# Interface mutations in a minibinder against a *Methylacidiphilum* flavoprotein

The target was a predicted flavoprotein from *Methylacidiphilum*.

Target sequence: MIGVLIGTNRVGSKSRLVAAQLVRLYSKLDQKINVIDLGALPKEAWAGTVFKKLPLSILPMVRRTVDCKGLVIVYPEYNGSIPGSLKHYIDILPHPESLARKPVCLVGVARGSSGALRASTHLEAILFYRRAFIYPFPLYLAKIDELLEGKCAIEQENIQKKMLEQATGFLEFVKKSSP

Starting minibinder sequence: GKTSKEIFKEELAKVRKLLEEVKKTGDKKFAKKYEEPVEFAEEAAKDDPENAVFLIRQLKQLGKNFIEKKKKQ

Computed backbone of the complex, before any changes:
């Protein structure tokens, strides 16, 4: 079971279109996918009280995150870093079992030329602290509006090839990291 | 609350209406590229209605955006 975490709660984010394309890609590779969409979290997920006790309403999403064998994180860059909502979600995940020794694959999505590179370096540091097994072949999808051109998927063959190579390599990484 | 299967059915109905509007624009390339993922979402809904709801909602927003853009032209 591969989790695809959409690391933003903003409406209309292109990260969701990229995530949808990855879900279809992994499904074609005969992988069962669980989508973890921060935009689907209820309002109580964002209150400070969640740090004392997780509300029943968010437990199913937290369990999906904990139980996946590999986690693909798709995220934009906000203010030179990851979205505050992604950091918040990582902060509420149970420690150590949510991320320790979990294979994690990074897909940065940006309108700018960096492909979310700054956000990616910050996320890597957070995941390293949580003892995740970071797959060392990230994707940085720069100029995302141009790549998508108002369509539901990136159609450029060179990018599709990179996405397929990352997905297949990540699946092998997950297998090698499992007992 | 509504089940994922019930939500999917409601969202699919909205996307089917958008698909008809997309076809009326005459943009056959976009219409084909829009319809194929809708069919994928329908098939996914048989075994995984939660993922299907995610997929169909992205298509709903994309279809709305496309139609809005065509009205401005």
């Amino acid at each position: 079971m591969i989790g695809v975490l959409i690391g933003t709660n903003r409406v209309g984010s292109k990260s969701r279109l990229v995530a949808a394309q990855l879900v279809r890609l992994y499904s074609k590779l005969d992988q069962k996918i669980n989508v973890i969409d921060l935009g689907a979290l209820p309002k109580e997920a964002w209150a400070g009280t969640v740090f004392k006790k997780l509300p029943l309403s968010i437990l199913p999403m937290v369990r999906r995150t904990v139980d996946c064998k590999g986690l693909v994180i798709v995220y934009p860059e906000y203010n030179g870093s990851i979205p505050g909502s992604l950091k918040h979600y990582i902060d509420i995940l149970p420690h150590p079992e949510s991320l320790a020794r979990k294979p994690v694959c990074l897909v940065g999505v940006a309108r700018g030329s960096s492909g979310a590179l700054r956000a990616s370096t910050h996320l890597e540091a957070i995941l390293f602290y949580r003892r995740a097994f970071i797959y060392p072949f990230p994707l940085y999808l720069a100029k995302i509006d141009e790549l998508l051109e108002g369509k539901c998927a990136i159609e450029q063959e060179n990018i599709q090839k990179k996405m397929l190579e990352q997905a297949t390599g990540f699946l092998e990484f997950v297998k090698k990291s499992s007992p | 609350g509504k089940t994922s299967k019930e939500i999917f059915k409601e969202e699919l109905a909205k996307v089917r209406k958008l698909l008809e509007e997309v076809k009326k624009t005459g943009d056959k390339k976009f219409a084909k590229k829009y319809e194929e993922p809708v069919e994928f979402a329908e098939e996914a809904a048989k075994d995984d209605p939660e993922n299907a709801v995610f997929l169909i909602r992205q298509l709903k927003q994309l279809g709305k955006n496309f139609i809005e853009k065509k009205k401005k032209q």

Every structure and binding outcome described here was predicted by computation, and none was measured.

## The helical binding face

Round 1 put lysine in place of binder Pro37 and valine in place of Phe54, and predicted binding was far weaker than for the starting design. Pro37, in helix 2, had rested against target Cys152. Phe54, in helix 3, had lain among target Ile6, Arg16, Ala19, Ala20 and Val35, a largely nonpolar site where helix meets strands. The variant could not be placed reliably on the target. Valine may have been too short for this site, but the two mutations were not separated. The starting sequence remained the working design.

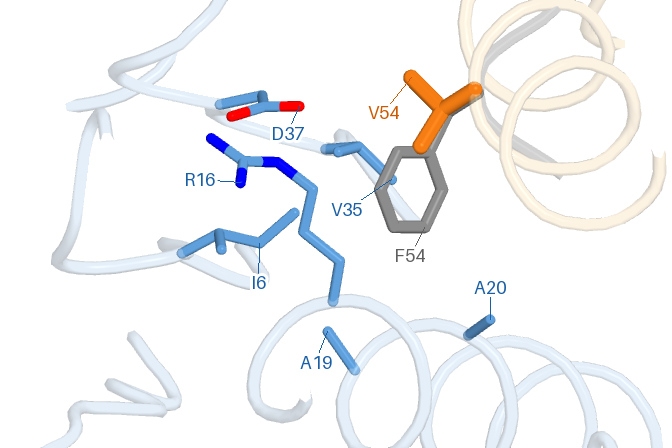
Valine (orange) in place of binder Phe54 (gray), overlaid on the earlier pose, with target residues including Ile6, Arg16 and Val35 in blue. In every panel, a dashed line is a polar contact in that particular model; the text follows the consensus of the predictions, so the two can differ.

In round 2, glutamate in place of binder Gln58 was predicted to be harmless, with no clear benefit. Glutamine had leaned against target Arg16, and the similarly sized glutamate kept that contact while adding a salt bridge. Binder Phe30 and Tyr34 also reached target Cys152, but binder Glu50 lost its salt bridge to target Arg64. The gains and the loss may have offset each other, and the mutation was not retained.

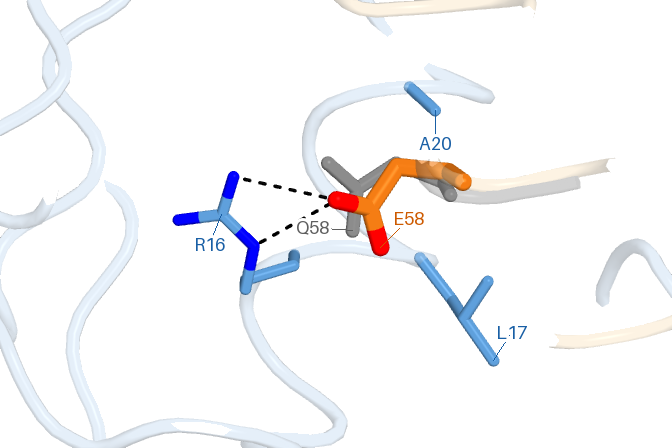
Glutamate in place of binder Gln58, beside target Arg16, Leu17 and Ala20.

Round 3 combined glutamine in place of binder Phe54 with glutamate in place of Gln58, and the variant was predicted to bind much more weakly. No dependable model of the complex emerged. Because Glu58 alone had been tolerated, the change at position 54 was the likely cause. A polar amide would be a poor substitute for a phenyl ring against target Ile6, Ala19, Ala20 and Val35.

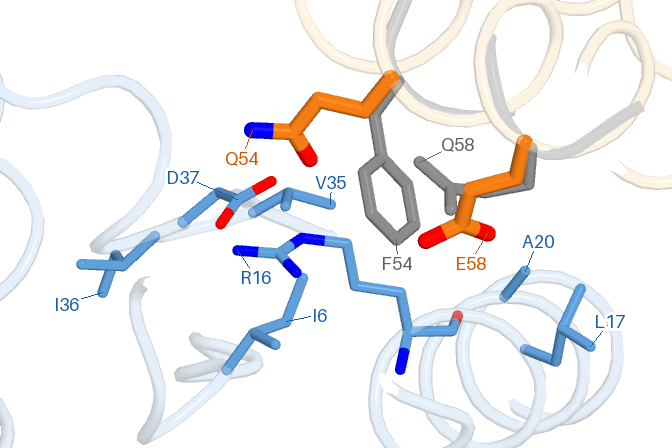
Glutamine in place of binder Phe54 and glutamate in place of Gln58, overlaid on the earlier pose near target Ile6, Arg16 and Val35.

Glutamine in place of binder Lys33 and threonine in place of Leu62, tested together in round 4, were predicted to be very harmful. Both original residues had faced one target loop, with Lys33 against its Glu155 and Leu62 against its Lys151 and Cys152. The variant's position on the target was uncertain. Removing a positive charge near a glutamate, or trading leucine for a shorter and more polar side chain, could each have loosened this edge of the interface.

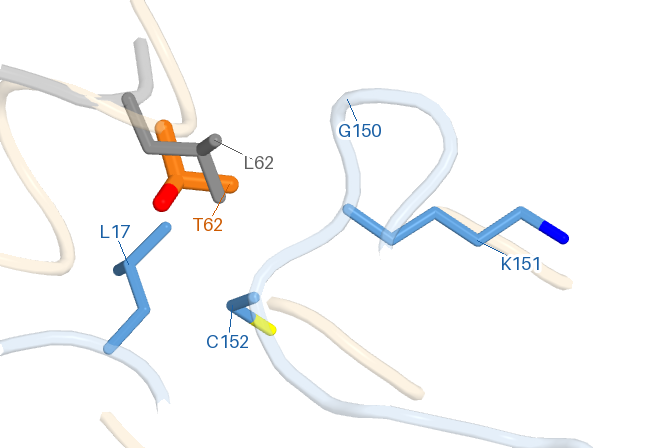
Threonine in place of binder Leu62, with target Leu17, Gly150, Lys151 and Cys152.

## Along the target's strands

In round 5, with methionine in place of both Asn51 and Phe54 of the binder, predicted binding was far weaker. Asn51 had formed hydrogen bonds to the backbone of target Ile33 and Val35, next to the site occupied by Phe54. Methionine offers neither the amide of asparagine nor the flat, rigid surface of phenylalanine. Either loss could have mattered, and the modelled complex was too uncertain to distinguish them.

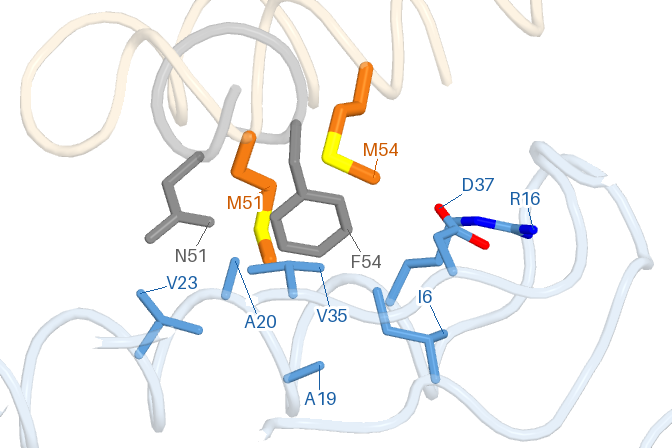
Methionine in place of binder Asn51 and Phe54, near target Ile6, Ala20, Val23 and Val35.

Round 6 introduced leucine in place of both Phe40 and Asp48 of the binder, a pair predicted to be strongly harmful. Phe40 had lain against target Arg24 and Ser27, whereas Asp48, in the loop before helix 3, had only grazed target Ile33. No trustworthy binding arrangement was found. Phe40 had more contact to lose, although neither mutation was tested alone. The working design was still the starting sequence.

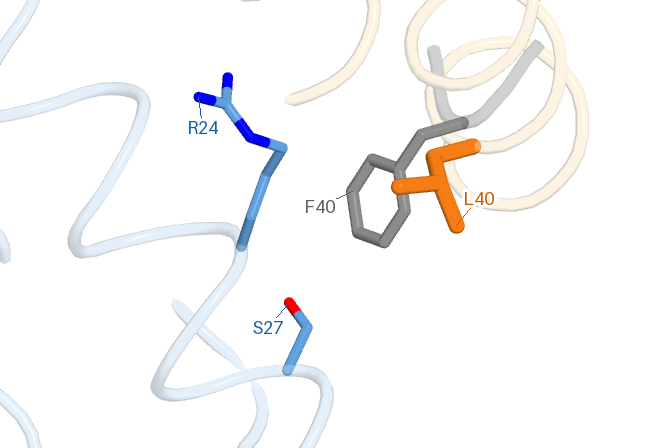
Leucine in place of binder Phe40, beside target Arg24 and Ser27.

Round 7 introduced asparagine in place of binder Asp48 and glutamate in place of Gln58, and the variant was predicted to bind far more tightly. Asn48 formed a hydrogen bond to the backbone of target Ile33, and Glu58 again made a salt bridge with target Arg16. Farther away, binder Phe30 and Tyr34 met target Gly150 and Cys152, respectively, and binder Lys69 gained a salt bridge to target Glu149.

The only difference from the round 2 variant was Asn48, which pointed to that residue, acting alone or together with Glu58. Unlike a carboxylate, an amide can donate a hydrogen bond to a backbone carbonyl, which may have suited the exposed strand. Both mutations entered the working design.

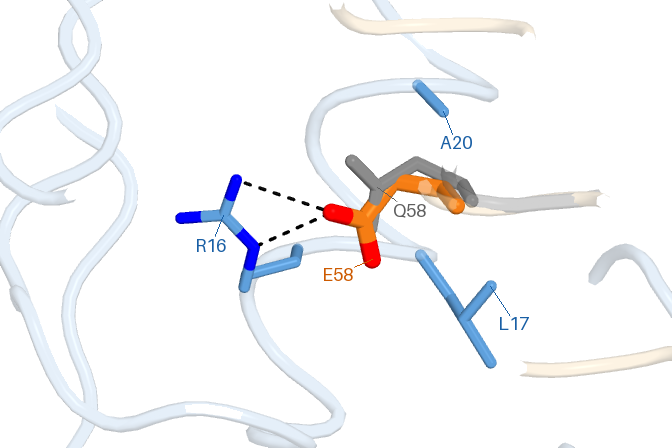
Glutamate in place of binder Gln58 in the round 7 variant, with target Arg16, Leu17 and Ala20.

Leucine in place of binder Phe54, the sole mutation of round 8, left predicted binding much weaker than that of the new working design. The ring had spanned target Ile6, Arg16, Ala19, Ala20 and Val35, and without it the binder had no well-defined placement. Since leucine is also nonpolar, hydrophobicity alone appeared insufficient, and the size and flat shape of the ring probably mattered. Phe54 was kept.

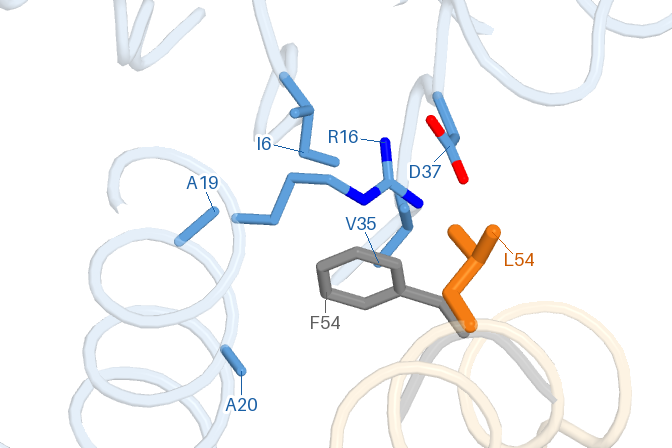
Leucine in place of binder Phe54, overlaid on the earlier pose among target Ile6, Arg16, Ala19, Ala20 and Val35.

## The flanks of the interface

In round 9, glutamine in place of binder Ala44 was predicted to be helpful. Alanine had made no consistent contact with the target, and the longer glutamine only brushed target Ser27. Meanwhile, binder Asn48 lost its hydrogen bond to the backbone of target Ile33. These contacts did not explain the gain, and they cautioned against attributing round 7 to that bond alone. Gln44 was carried forward.

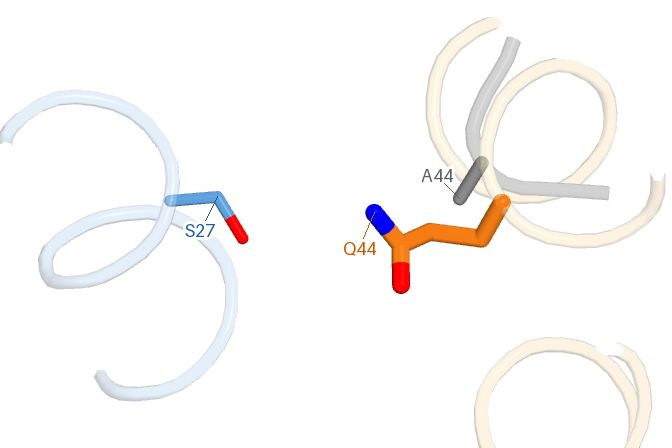
Glutamine in place of binder Ala44, near target Ser27.

With glutamate in place of binder Phe40, the round 10 variant was predicted to bind far more weakly. The ring's packing against target Arg24 and Ser27 gave way to salt bridges with target Arg24 and Lys28. Binder Gln44 also gained a hydrogen bond to target Ser27, while binder Phe30 parted from target Lys151. Exposed salt bridges compete with water and often contribute little, so the new polar contacts probably could not repay the loss of aromatic packing. The working design retained Phe40.

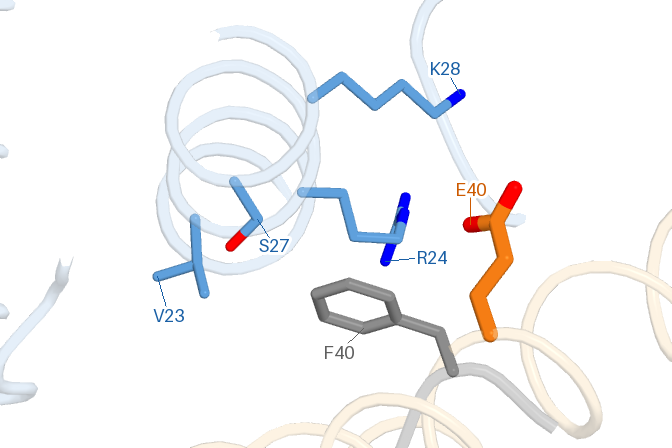
Glutamate in place of binder Phe40, with target Val23, Arg24, Ser27 and Lys28.

Round 11 put arginine in place of binder Lys69, and predicted binding was essentially unchanged. Lysine had formed a salt bridge with target Glu149, whereas arginine made only glancing contact with target Gly150. That bridge therefore seemed to contribute little, at least while the position stayed positively charged. The mutation was not adopted.

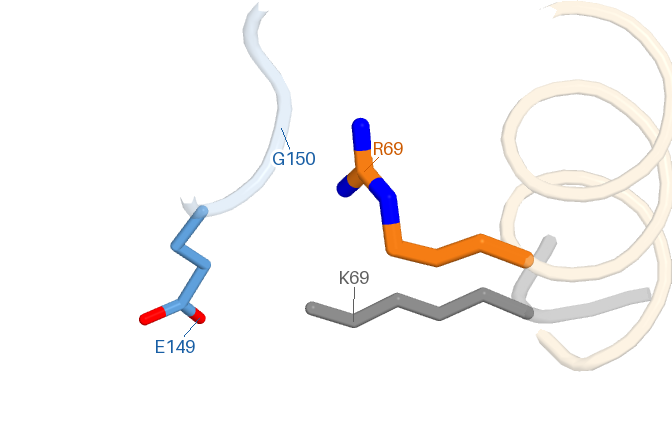
Arginine in place of binder Lys69, near target Glu149 and Gly150.

## Helix 3 and its surroundings

Round 12 paired asparagine in place of binder Phe54 with tyrosine in place of Glu58, a combination predicted to be highly harmful. Both original residues had touched target Arg16, with Phe54 also covering the adjacent nonpolar site and Glu58 supplying an opposite charge. The variant gave no credible bound structure. A small polar residue at position 54 was a plausible cause, given round 8, but the lost charge or added bulk at position 58 may have contributed.

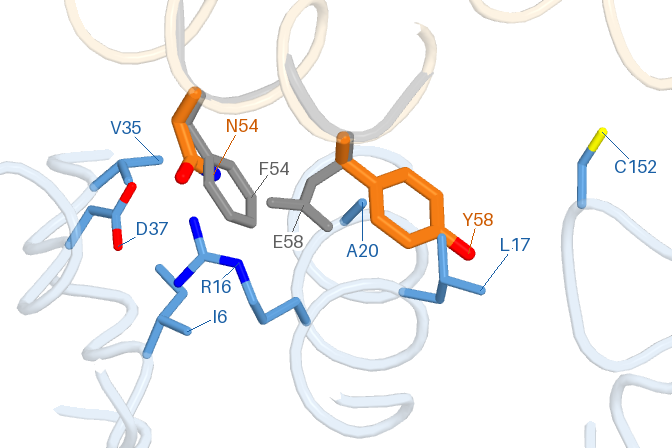
Asparagine in place of binder Phe54 and tyrosine in place of Glu58, overlaid on the earlier pose near target Ile6, Arg16, Leu17 and Val35.

Tyrosine in place of binder Asn51 made predicted binding far weaker in round 13. Asparagine had sat against target Val35 while hydrogen bonding to the backbone of that residue and of Ile33. With tyrosine, the binder could not be positioned with any certainty. The large ring probably could neither fit so close to the strand nor reproduce those bonds. A need for a compact amide here was also consistent with the methionine variant of round 5.

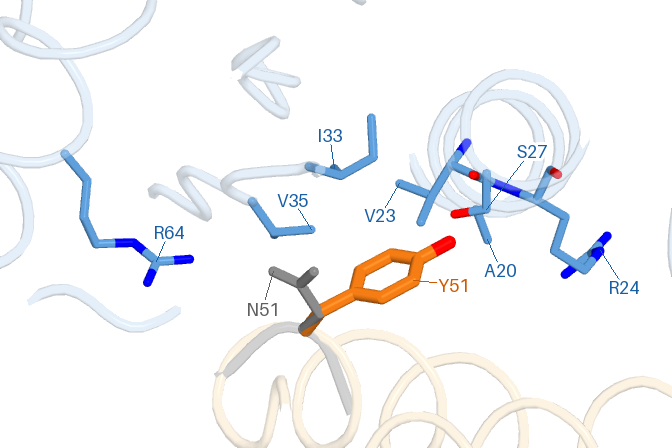
Tyrosine in place of binder Asn51, overlaid on the earlier pose near target Val23, Ile33, Val35 and Arg64.

In round 14, glycine in place of binder Phe54 was predicted to be severely harmful. Lacking a side chain, the residue only skimmed target Arg16 and Asp37, and the binder shifted. Binder Pro37 met target Cys152, binder Glu50 met target Ala40, and binder Asn48 bonded to the backbone of target Val35. However, binder Asn51 lost its bond to target Ile33, and binder Phe30 left target Gly150 and Cys152. The new contacts apparently did not compensate for the missing ring, and glycine may also have destabilized helix 3.

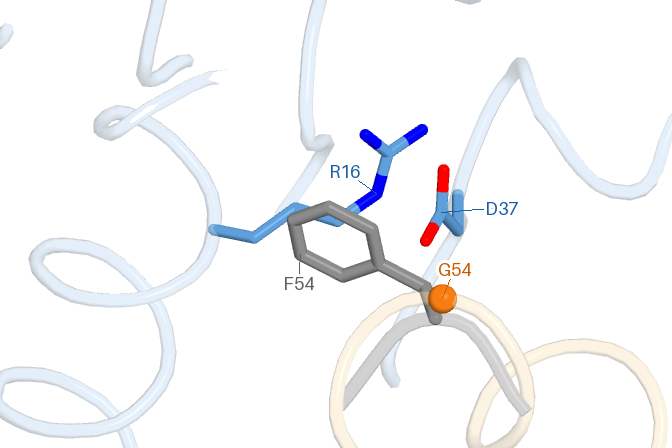
Glycine in place of binder Phe54, with the earlier binder overlaid on the new pose beside target Arg16 and Asp37.

The round 15 variant, with tyrosine in place of binder Phe54, was predicted to bind more weakly, though the penalty was smaller than with leucine or glycine. Tyrosine kept the contacts with target Ile6, Arg16, Ala20, Val35 and Asp37, lost that with Ala19, and added a hydrogen bond to the Arg16 backbone. The ring thus seemed to preserve most of the fit, while accommodating its hydroxyl may have cost more than the bond returned. The working design remained that of round 9.

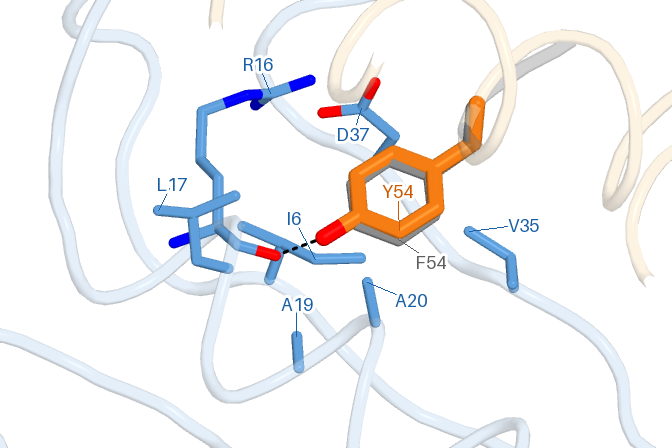
Tyrosine in place of binder Phe54, among target Ile6, Arg16, Ala19, Ala20, Val35 and Asp37.

Round 16 put isoleucine in place of binder Asp47 and proline in place of Leu62, and predicted binding was stronger. Position 47 had no persistent contact with the target before or after. Leu62 had touched target Cys152, and Pro62 reached both that residue and target Leu17. Binder Asn48 regained its bond to the backbone of target Ile33 and added one to target Asn34. Binder Leu59 settled against target Cys152, while binder Phe30 and Tyr34 lost contacts with that loop.

Proline usually disrupts a helix, but here a local distortion may have improved the fit. Removing the charge beside Asn48 could also have helped, so neither mutation could be credited alone. Both were kept.

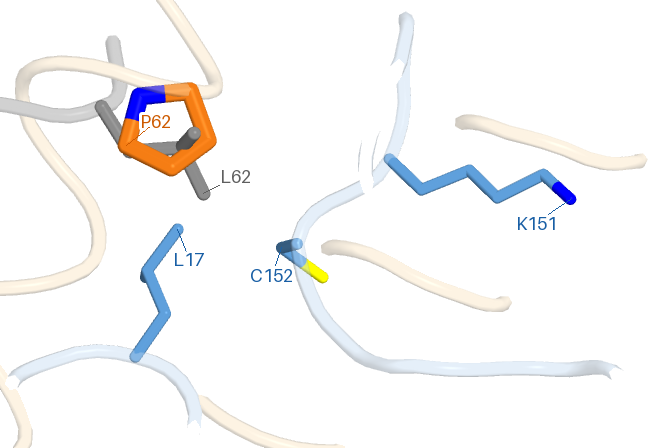
Proline in place of binder Leu62, with target Leu17, Lys151 and Cys152.

## The interface as a whole

The round 16 variant was the best design overall. It carried asparagine in place of Asp48, glutamate in place of Gln58, glutamine in place of Ala44, isoleucine in place of Asp47 and proline in place of Leu62. Its interface was modelled with confidence, and it was predicted to bind far more tightly than the starting design.

Final sequence: GKTSKEIFKEELAKVRKLLEEVKKTGDKKFAKKYEEPVEFAEEQAKINPENAVFLIRELKQPGKNFIEKKKKQ

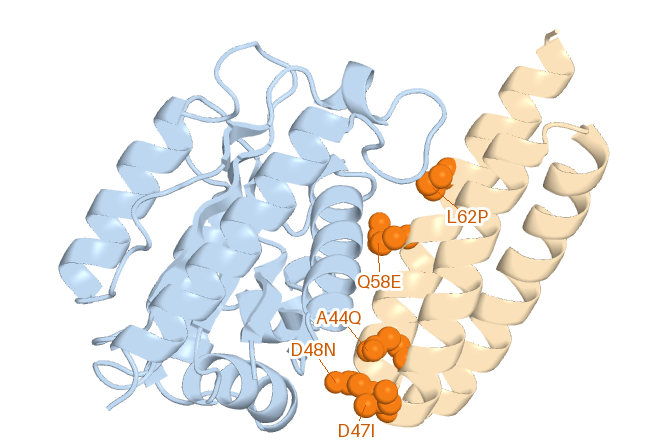
The whole final complex, with the target in pale blue, the binder in pale orange and the side chains that differ from the start as orange spheres.

The predictions favored a binder with phenylalanine at position 54, filling the site around target Ile6, Ala19, Ala20 and Val35, and phenylalanine at position 40, against target Arg24 and Ser27. They also favored asparagines at binder positions 48 and 51, able to hydrogen bond along the target strand from Ile33 to Val35. Nonpolar binder residues completed the modelled surface, with Leu55 against target Ala20 and Val23, and Leu59 and Pro62 against target Cys152, although the two leucines were never varied. Binder Glu58 complemented target Arg16 but brought no predicted gain alone, Gln44 was favored for unclear reasons, and Ile47 and Pro62 were supported only as a pair.

The predictions argued against smaller or more polar residues at binder position 54, a bulky ring at position 51, and exchanging the aromatic packing at position 40 for salt bridges. Added polar contacts did not make up for disturbing either phenylalanine.